Student: Which surface of the target, UPF0102 protein A2Z12_06245 from unclassified Actinomycetota, does this 85-residue minibinder cover?

Target: MQASRRHLGAVGESVALGFLSRRGARLVARNLACPCGEIDLLVSVDGLLVAVEVKTRVGGDPADQFTVAKQRAMREAAASLHPRPDRVDLVTVRFDRSGATMRWIRSVL

Starting binder: SAEEARRRAAEEARRILARLYRELEEAGGDLEETLRILASAMKEYLRVQQEAEEESGEPSDIFKVPFDLKRFSGFEELYKRFIEQ

This is the structural model for those sequences.
């Protein structure tokens, strides 16, 4: 179970990074460890430093996994960085029986 | 032209999906291989659609890949694994 979820997450991050890169983002760091958690992607885009959370789900809406608790953890993780990110974004990747959908939601915090 | 770009993209997308279905059948339900194949196909599909968007000048914050995973029994096992657990 845990290995399967890690693989699914890695797939989502890889696809999300590809998507962001084609929208002009440049990867700064990936899976950046922080005392209160991990930042999935740190990118430079539009002259901004942006922390990106990637939520990947099969069947359900991945946005449901961006809970109040996760949002608080992301705020703390982003605040611990030097330089501090200018923005926090969410990328959701949903797999279902009829295909896959990816969404980039800016300024979620 | 934007129409030619969309036509070329649609044709390439069909080839990507056909390869995806073949590779999924060959993976035989192996979870790690299935996920790798899906990721590869999504990234190729993204490239094709982005190239068409660049010609049309209308990038989107939503990206959809229409593949019929119902026809692949290995995906049902993957689906159950992540929904029912």
């Amino acid at each position: 179970m845990q290995a399967s979820r890690r693989h699914l997450g890695a797939v989502g991050e890889s696809v999300a990074l590809g998507f962001l890169s084609r929208r002009g983002a440049r990867l700064v760091a990936r899976n950046l460890a922080c005392p209160c958690g991990e930042i999935d992607l740190l990118v430079s885009v539009d002259g901004l430093l942006v922390a990106v959370e990637v939520k990947t789900r099969v069947g359900g809406d991945p946005a449901d996994q961006f809970t109040v608790a996760k949002q608080r953890a992301m705020r703390e993780a982003a605040a611990s960085l030097h330089p501090r990110p200018d923005r926090v974004d969410l990328v959701t990747v949903r797999f279902d029986r009829s295909g896959a959908t990816m969404r980039w939601i800016r300024s979620v915090l | 032209s934007a129409e030619e770009a969309r036509r070329r993209a649609a044709e390439e997308a069909r080839r990507i999906l056909a390869r995806l279905y073949r590779e999924l059948e060959e993976a035989g339900g192996d979870l790690e291989e299935t996920l790798r194949i899906l990721a590869s196909a999504m990234k190729e599909y993204l490239r094709v659609q982005q190239e068409a968007e660049e010609e049309s000048g209308e990038p989107s914050d939503i990206f959809k890949v229409p593949f019929d995973l119902k026809r692949f029994s290995g995906f049902e096992e993957l689906y159950k694994r992540f929904i029912e657990q």

Tutor: It covers the target's N-terminal helix and a hairpin near the C-terminus. The binder's second helix lies along that helix, its strand pairs with the hairpin's edge, and its third helix reaches the hairpin's turn and target Val58. All structures and binding effects here are computed, not measured. Each candidate is compared with the parent, the best design so far.

Student: Binder Asp61 touches target Trp104, shares a backbone hydrogen bond with it and forms a salt bridge with Arg106. Does Asp61Met make the binder stick better?

Tutor: No, predicted binding stays roughly where it was. Methionine keeps both Trp104 interactions and loses the salt bridge, which therefore seems dispensable in this loop.

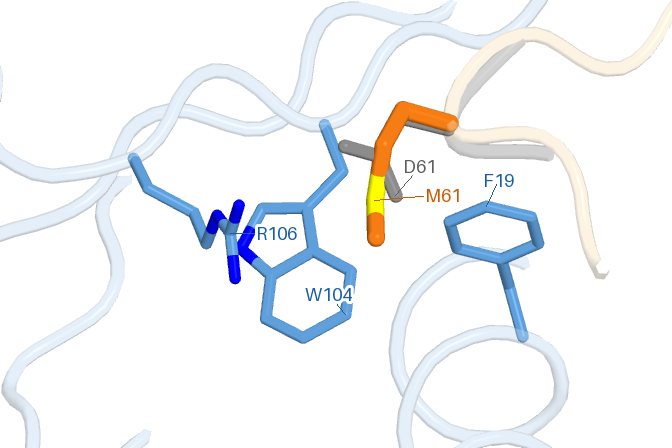
Asp61Met, with the old side chain gray, the new one orange, and target Phe19, Trp104 and Arg106 blue. Here and below, any dashes link polar atoms that lie close in one sampled model; the text goes by what most predictions agree on, which may be fewer bonds.

Student: In the binder's strand, Ile62 rests against target Arg103. Does Ile62Val compromise recognition?

Tutor: No, recognition is predicted to be unaffected. Valine still reaches Arg103, and as another beta-branched residue it probably suits the strand equally well.

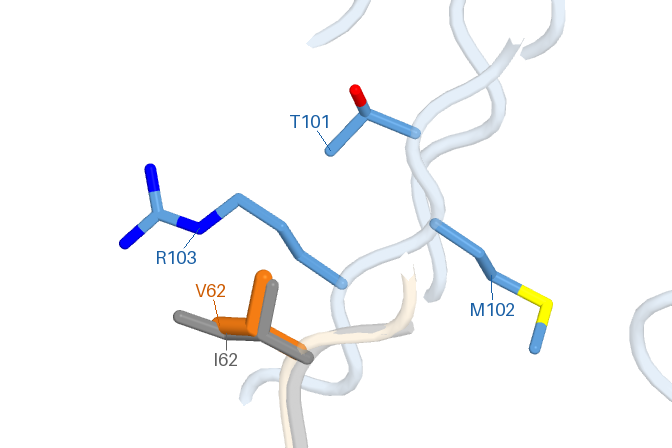
Ile62Val beside target Thr101, Met102 and Arg103.

Student: Glu53, in the binder's second helix, forms a salt bridge with target Arg23. Does the Glu53Gln variant hold on more tightly?

Tutor: Seemingly not; its modelled grip stays similar. Neutral glutamine makes no lasting target contact, suggesting that this charge pair contributes little.

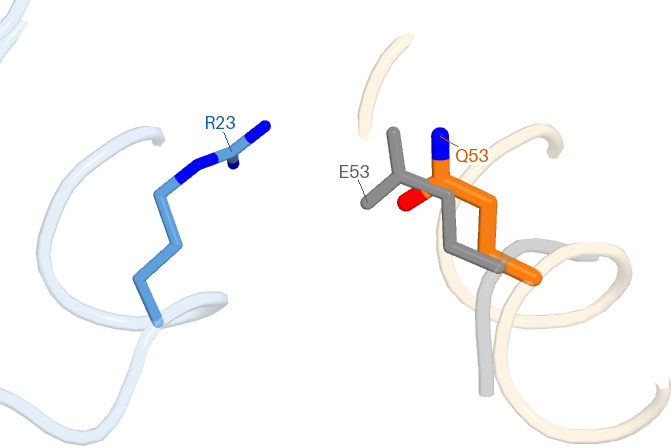
Glu53Gln beside target Arg23.

Student: On the same helix, Glu51 only grazes target Arg22. Does Glu51Asn improve binding?

Tutor: No, computed binding is about the same. The shorter asparagine has no stable contact with the target, but there is apparently little to lose.

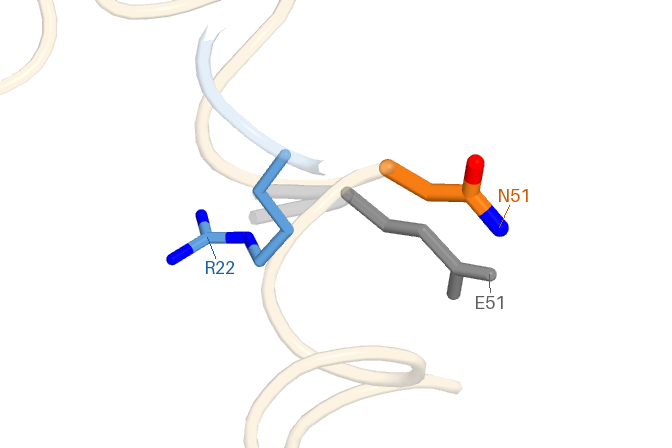
Glu51Asn beside target Arg22.

Student: Back at binder Asp61, with its links to target Trp104 and Arg106, does Asp61Tyr compromise recognition?

Tutor: No, predicted recognition holds steady. Tyrosine keeps the Trp104 interactions, lies against Arg106 and hydrogen-bonds to it. Three very different side chains fare alike, so the shared backbone bond may matter more.

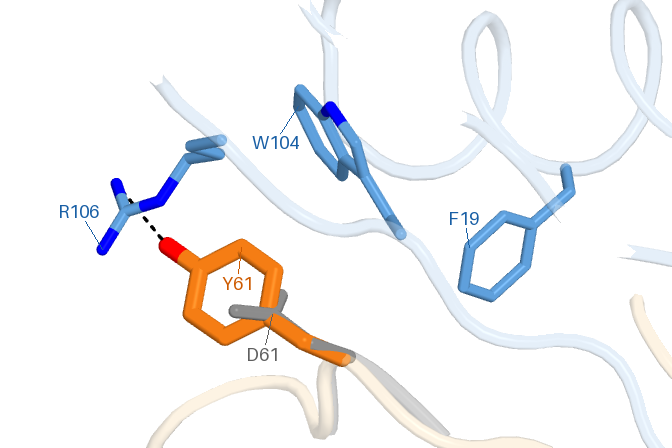
Asp61Tyr with target Phe19, Trp104 and Arg106.

Student: Tyr79, in the binder's third helix, touches target Val58, Gly59, Asp96 and Arg97, hydrogen-bonding to the last. Does Tyr79Gln give a tighter hold?

Tutor: Seemingly not; the expected grip is similar. Glutamine retains only the Val58 contact, so the ring's broad footprint appears less important than it looks.

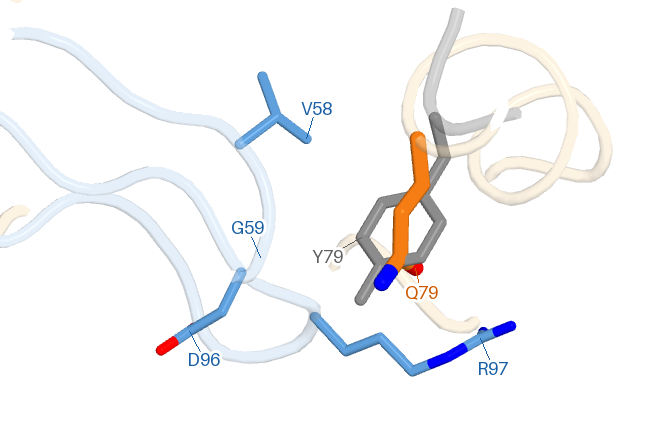
Tyr79Gln with target Val58, Gly59, Asp96 and Arg97.

Student: Does Tyr79Glu, replacing that same ring beside target Arg97, make the binder stick better?

Tutor: No, predicted binding hardly moves. Glutamate touches Val58 and forms a salt bridge with Arg97, while binder Glu76 loses its own bridge there and binder Ile83 leaves target Gly59. One charge pair may simply replace another.

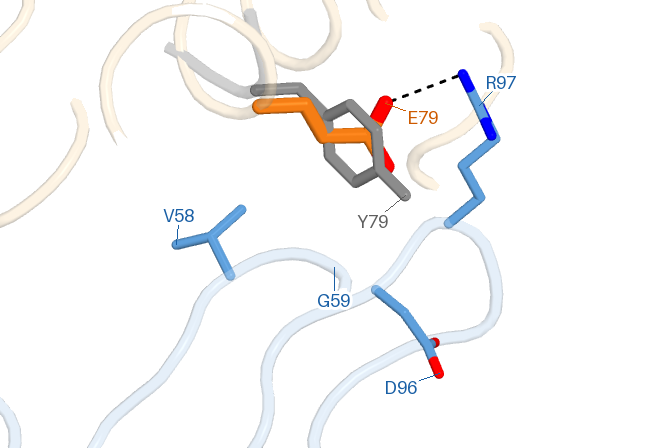
Tyr79Glu with target Val58, Gly59, Asp96 and Arg97.

Student: Arg81, also in the third helix, brushes target Met1 and Ser4. Does Arg81Lys compromise recognition?

Tutor: No, modelled recognition is unaffected. Lysine settles against Met1, while binder Gln85 loses that contact and binder Leu31 loses Ser4. These small shifts plausibly cancel.

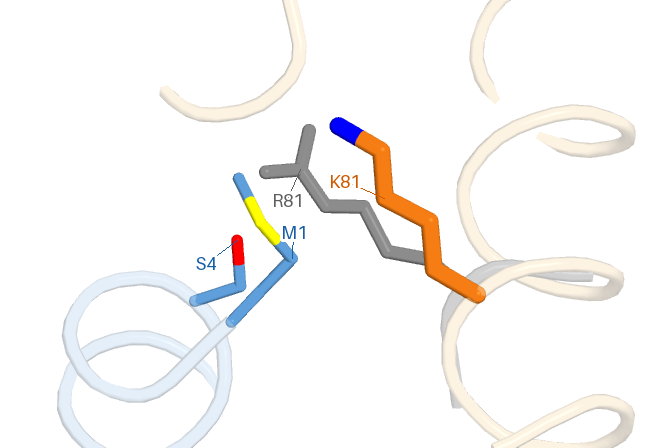
Arg81Lys near target Met1 and Ser4.

Student: Pro66, in the binder's strand, skims target Ser98 and Gly99. Does the Pro66Thr variant hold on more tightly?

Tutor: Seemingly not; its computed grip stays similar. Threonine remains just as peripheral, which may explain this, although binder Val65 gains a contact with target Ala100.

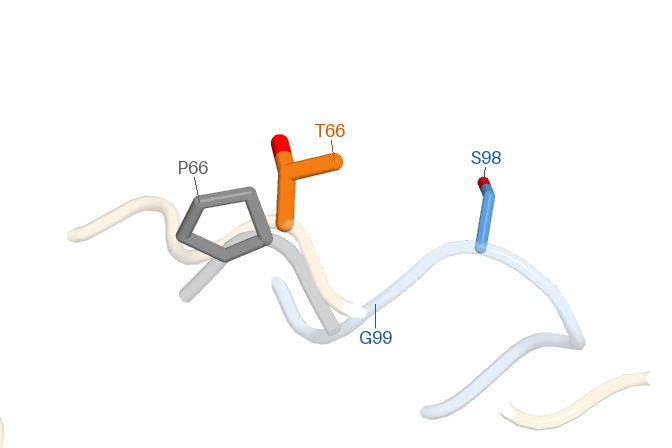
Pro66Thr near target Ser98 and Gly99.

Student: Binder Val65 pairs backbone to backbone with target Ala100. Does Val65Lys improve binding?

Tutor: No, predicted binding is far worse. The variant cannot be placed reliably on the target, so its contacts are unknown. Perhaps a long, charged side chain disrupts strand pairing that the compact, nonpolar valine supports.

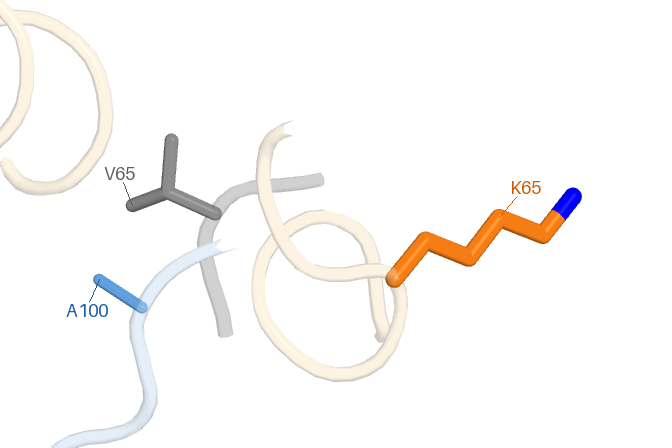
Val65Lys laid onto the parent's pose, beside target Ala100.

Student: Lys70, in a binder loop, leans on target Arg97. Does Lys70Ser compromise recognition?

Tutor: No, recognition is expected to stay level. Serine scarcely reaches Arg97, suggesting that the long side chain adds little.

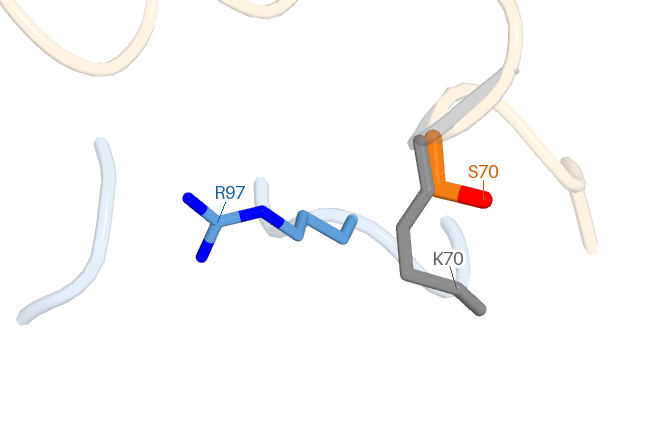
Lys70Ser beside target Arg97.

Student: Phe63, in the binder's strand, touches target Phe19 and Met102 and pairs with the latter's backbone. Does Phe63Met tighten the hold?

Tutor: Seemingly not; the modelled grip is much the same. Methionine loses the packing against Met102 but keeps Phe19 and the backbone bond, so a flexible hydrophobic residue appears sufficient.

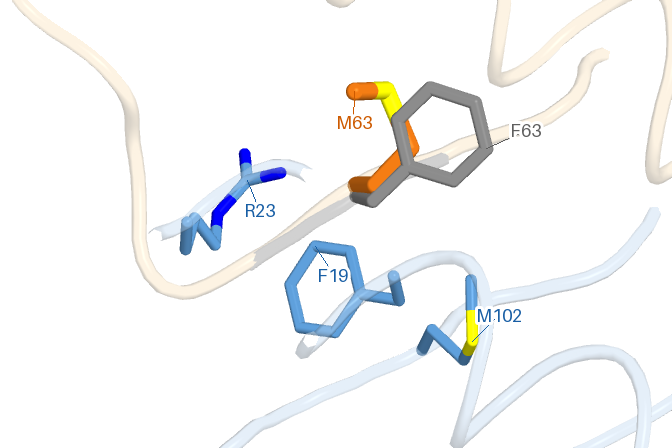
Phe63Met with target Phe19, Arg23 and Met102.

Student: The parent still has Arg81, in faint contact with target Met1 and Ser4. Does Arg81His make it stick better?

Tutor: Yes, predicted binding improves greatly, and this becomes the parent. Histidine sits against Ser4 and hydrogen-bonds to it. Elsewhere, binder Met42 gains target Val93 and binder Gln50 gains target Phe19, while binder Leu31, Leu46 and Lys64 lose contacts. Since lysine brings no gain, the compact polar ring may fit Ser4 better, though the distant shifts could contribute.

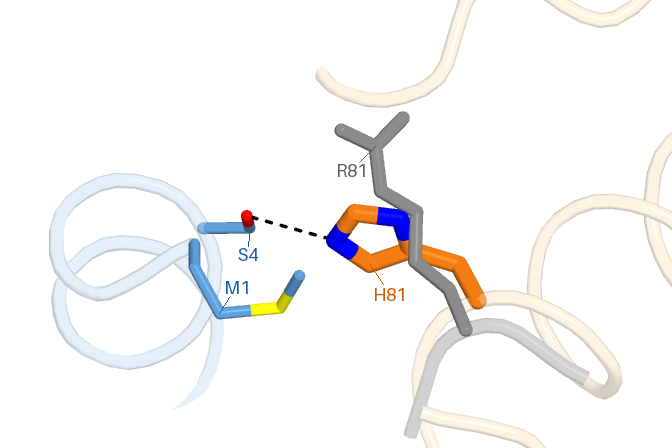
Arg81His near target Met1 and Ser4.

Student: Next door, binder Phe82 nestles among target Ser4, Arg5, Leu8 and Val58. Does Phe82Tyr compromise recognition?

Tutor: Yes, predicted recognition suffers badly, so phenylalanine stays. Tyrosine hydrogen-bonds to the Ser4 backbone but loses Arg5. The binder's second helix also rearranges its contacts, giving up those just gained by Met42 and Gln50. The added hydroxyl probably fits poorly in this partly nonpolar site.

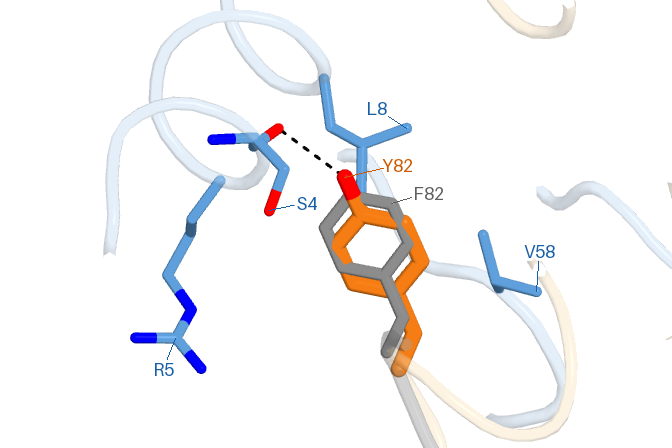
Phe82Tyr among target Ser4, Arg5, Leu8 and Val58.

Student: Ala39, in the binder's second helix, touches target Val11. Does the Ala39Gly variant hold on more tightly?

Tutor: Seemingly yes; its computed grip is stronger, and it becomes the parent. Glycine only grazes target Val11 and Val15, while binder Leu46 gains target Met102. Glycine usually destabilizes helices, but removing the methyl group may let this one settle better against the target.

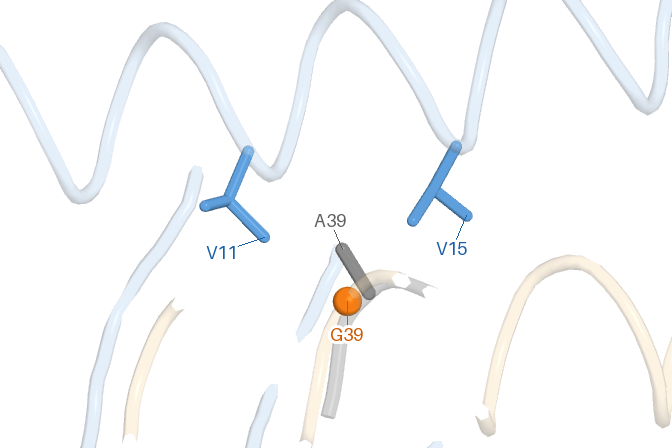
Ala39Gly beside target Val11 and Val15.

Student: Binder Pro59 brushes target Arg23, binder Ile62 touches target Arg103, and binder Phe67 meets target Ala100 while pairing with the Gly99 backbone. Does Pro59Gln/Ile62Thr/Phe67Met improve binding?

Tutor: Yes, predicted binding improves, and all three are kept. Gln59 rests against Arg23, and Thr62 retains Arg103. Met67 touches Gly99 and Ala100 and makes backbone bonds with both target Ser98 and Gly99, while binder Tyr79 loses its hydrogen bond to target Arg97. The loops flanking the strand may fit better, but no single change can be credited.

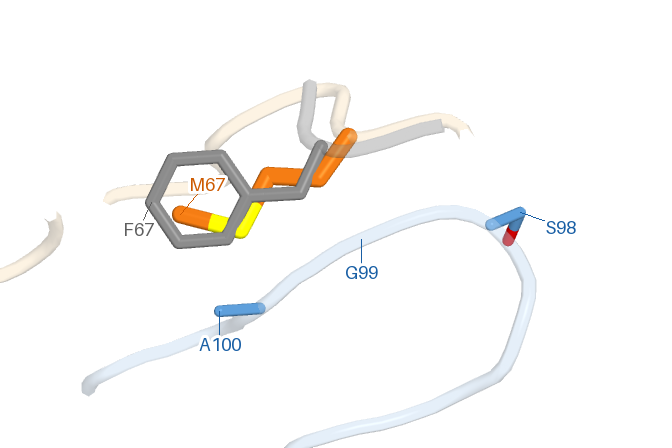
Phe67Met with target Ser98, Gly99 and Ala100.

Student: Which design comes out best overall?

Tutor: The one carrying Ala39Gly/Pro59Gln/Ile62Thr/Phe67Met/Arg81His. It is predicted to bind far better than the starting binder, and its interface is modelled with confidence.

Its sequence is: SAEEARRRAAEEARRILARLYRELEEAGGDLEETLRILGSAMKEYLRVQQEAEEESGEQSDTFKVPMDLKRFSGFEELYKHFIEQ

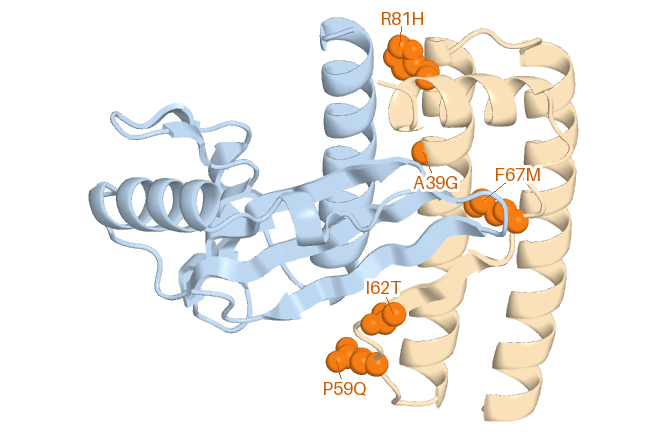
The whole final complex, with the target pale blue, the binder pale orange and side chains that differ from the start as orange spheres.

Student: What does this target want from a binder?

Tutor: The predictions favor backbone pairing along the target's hairpin from Arg97 to Trp104, supplied by binder positions 61, 63, 65, 67, 69 and 70. Position 61 accepts varied side chains and 63 takes phenylalanine or methionine, whereas 65 favors valine over lysine. Gln59, Thr62 and Met67 are favored as a set.

On the binder's second helix, nonpolar Leu35, Leu38, Met42 and Leu46 cover target Leu8, Val15, Phe95 and Met102, although no candidate tests them directly, and position 39 prefers glycine to alanine. On the third helix, the predictions favor histidine at 81 beside target Ser4, and phenylalanine at 82 against target Leu8 and Val58.

They argue against lysine at binder position 65 and tyrosine at 82, and suggest little to gain from adjusting individual salt bridges at 53, 61 or 79.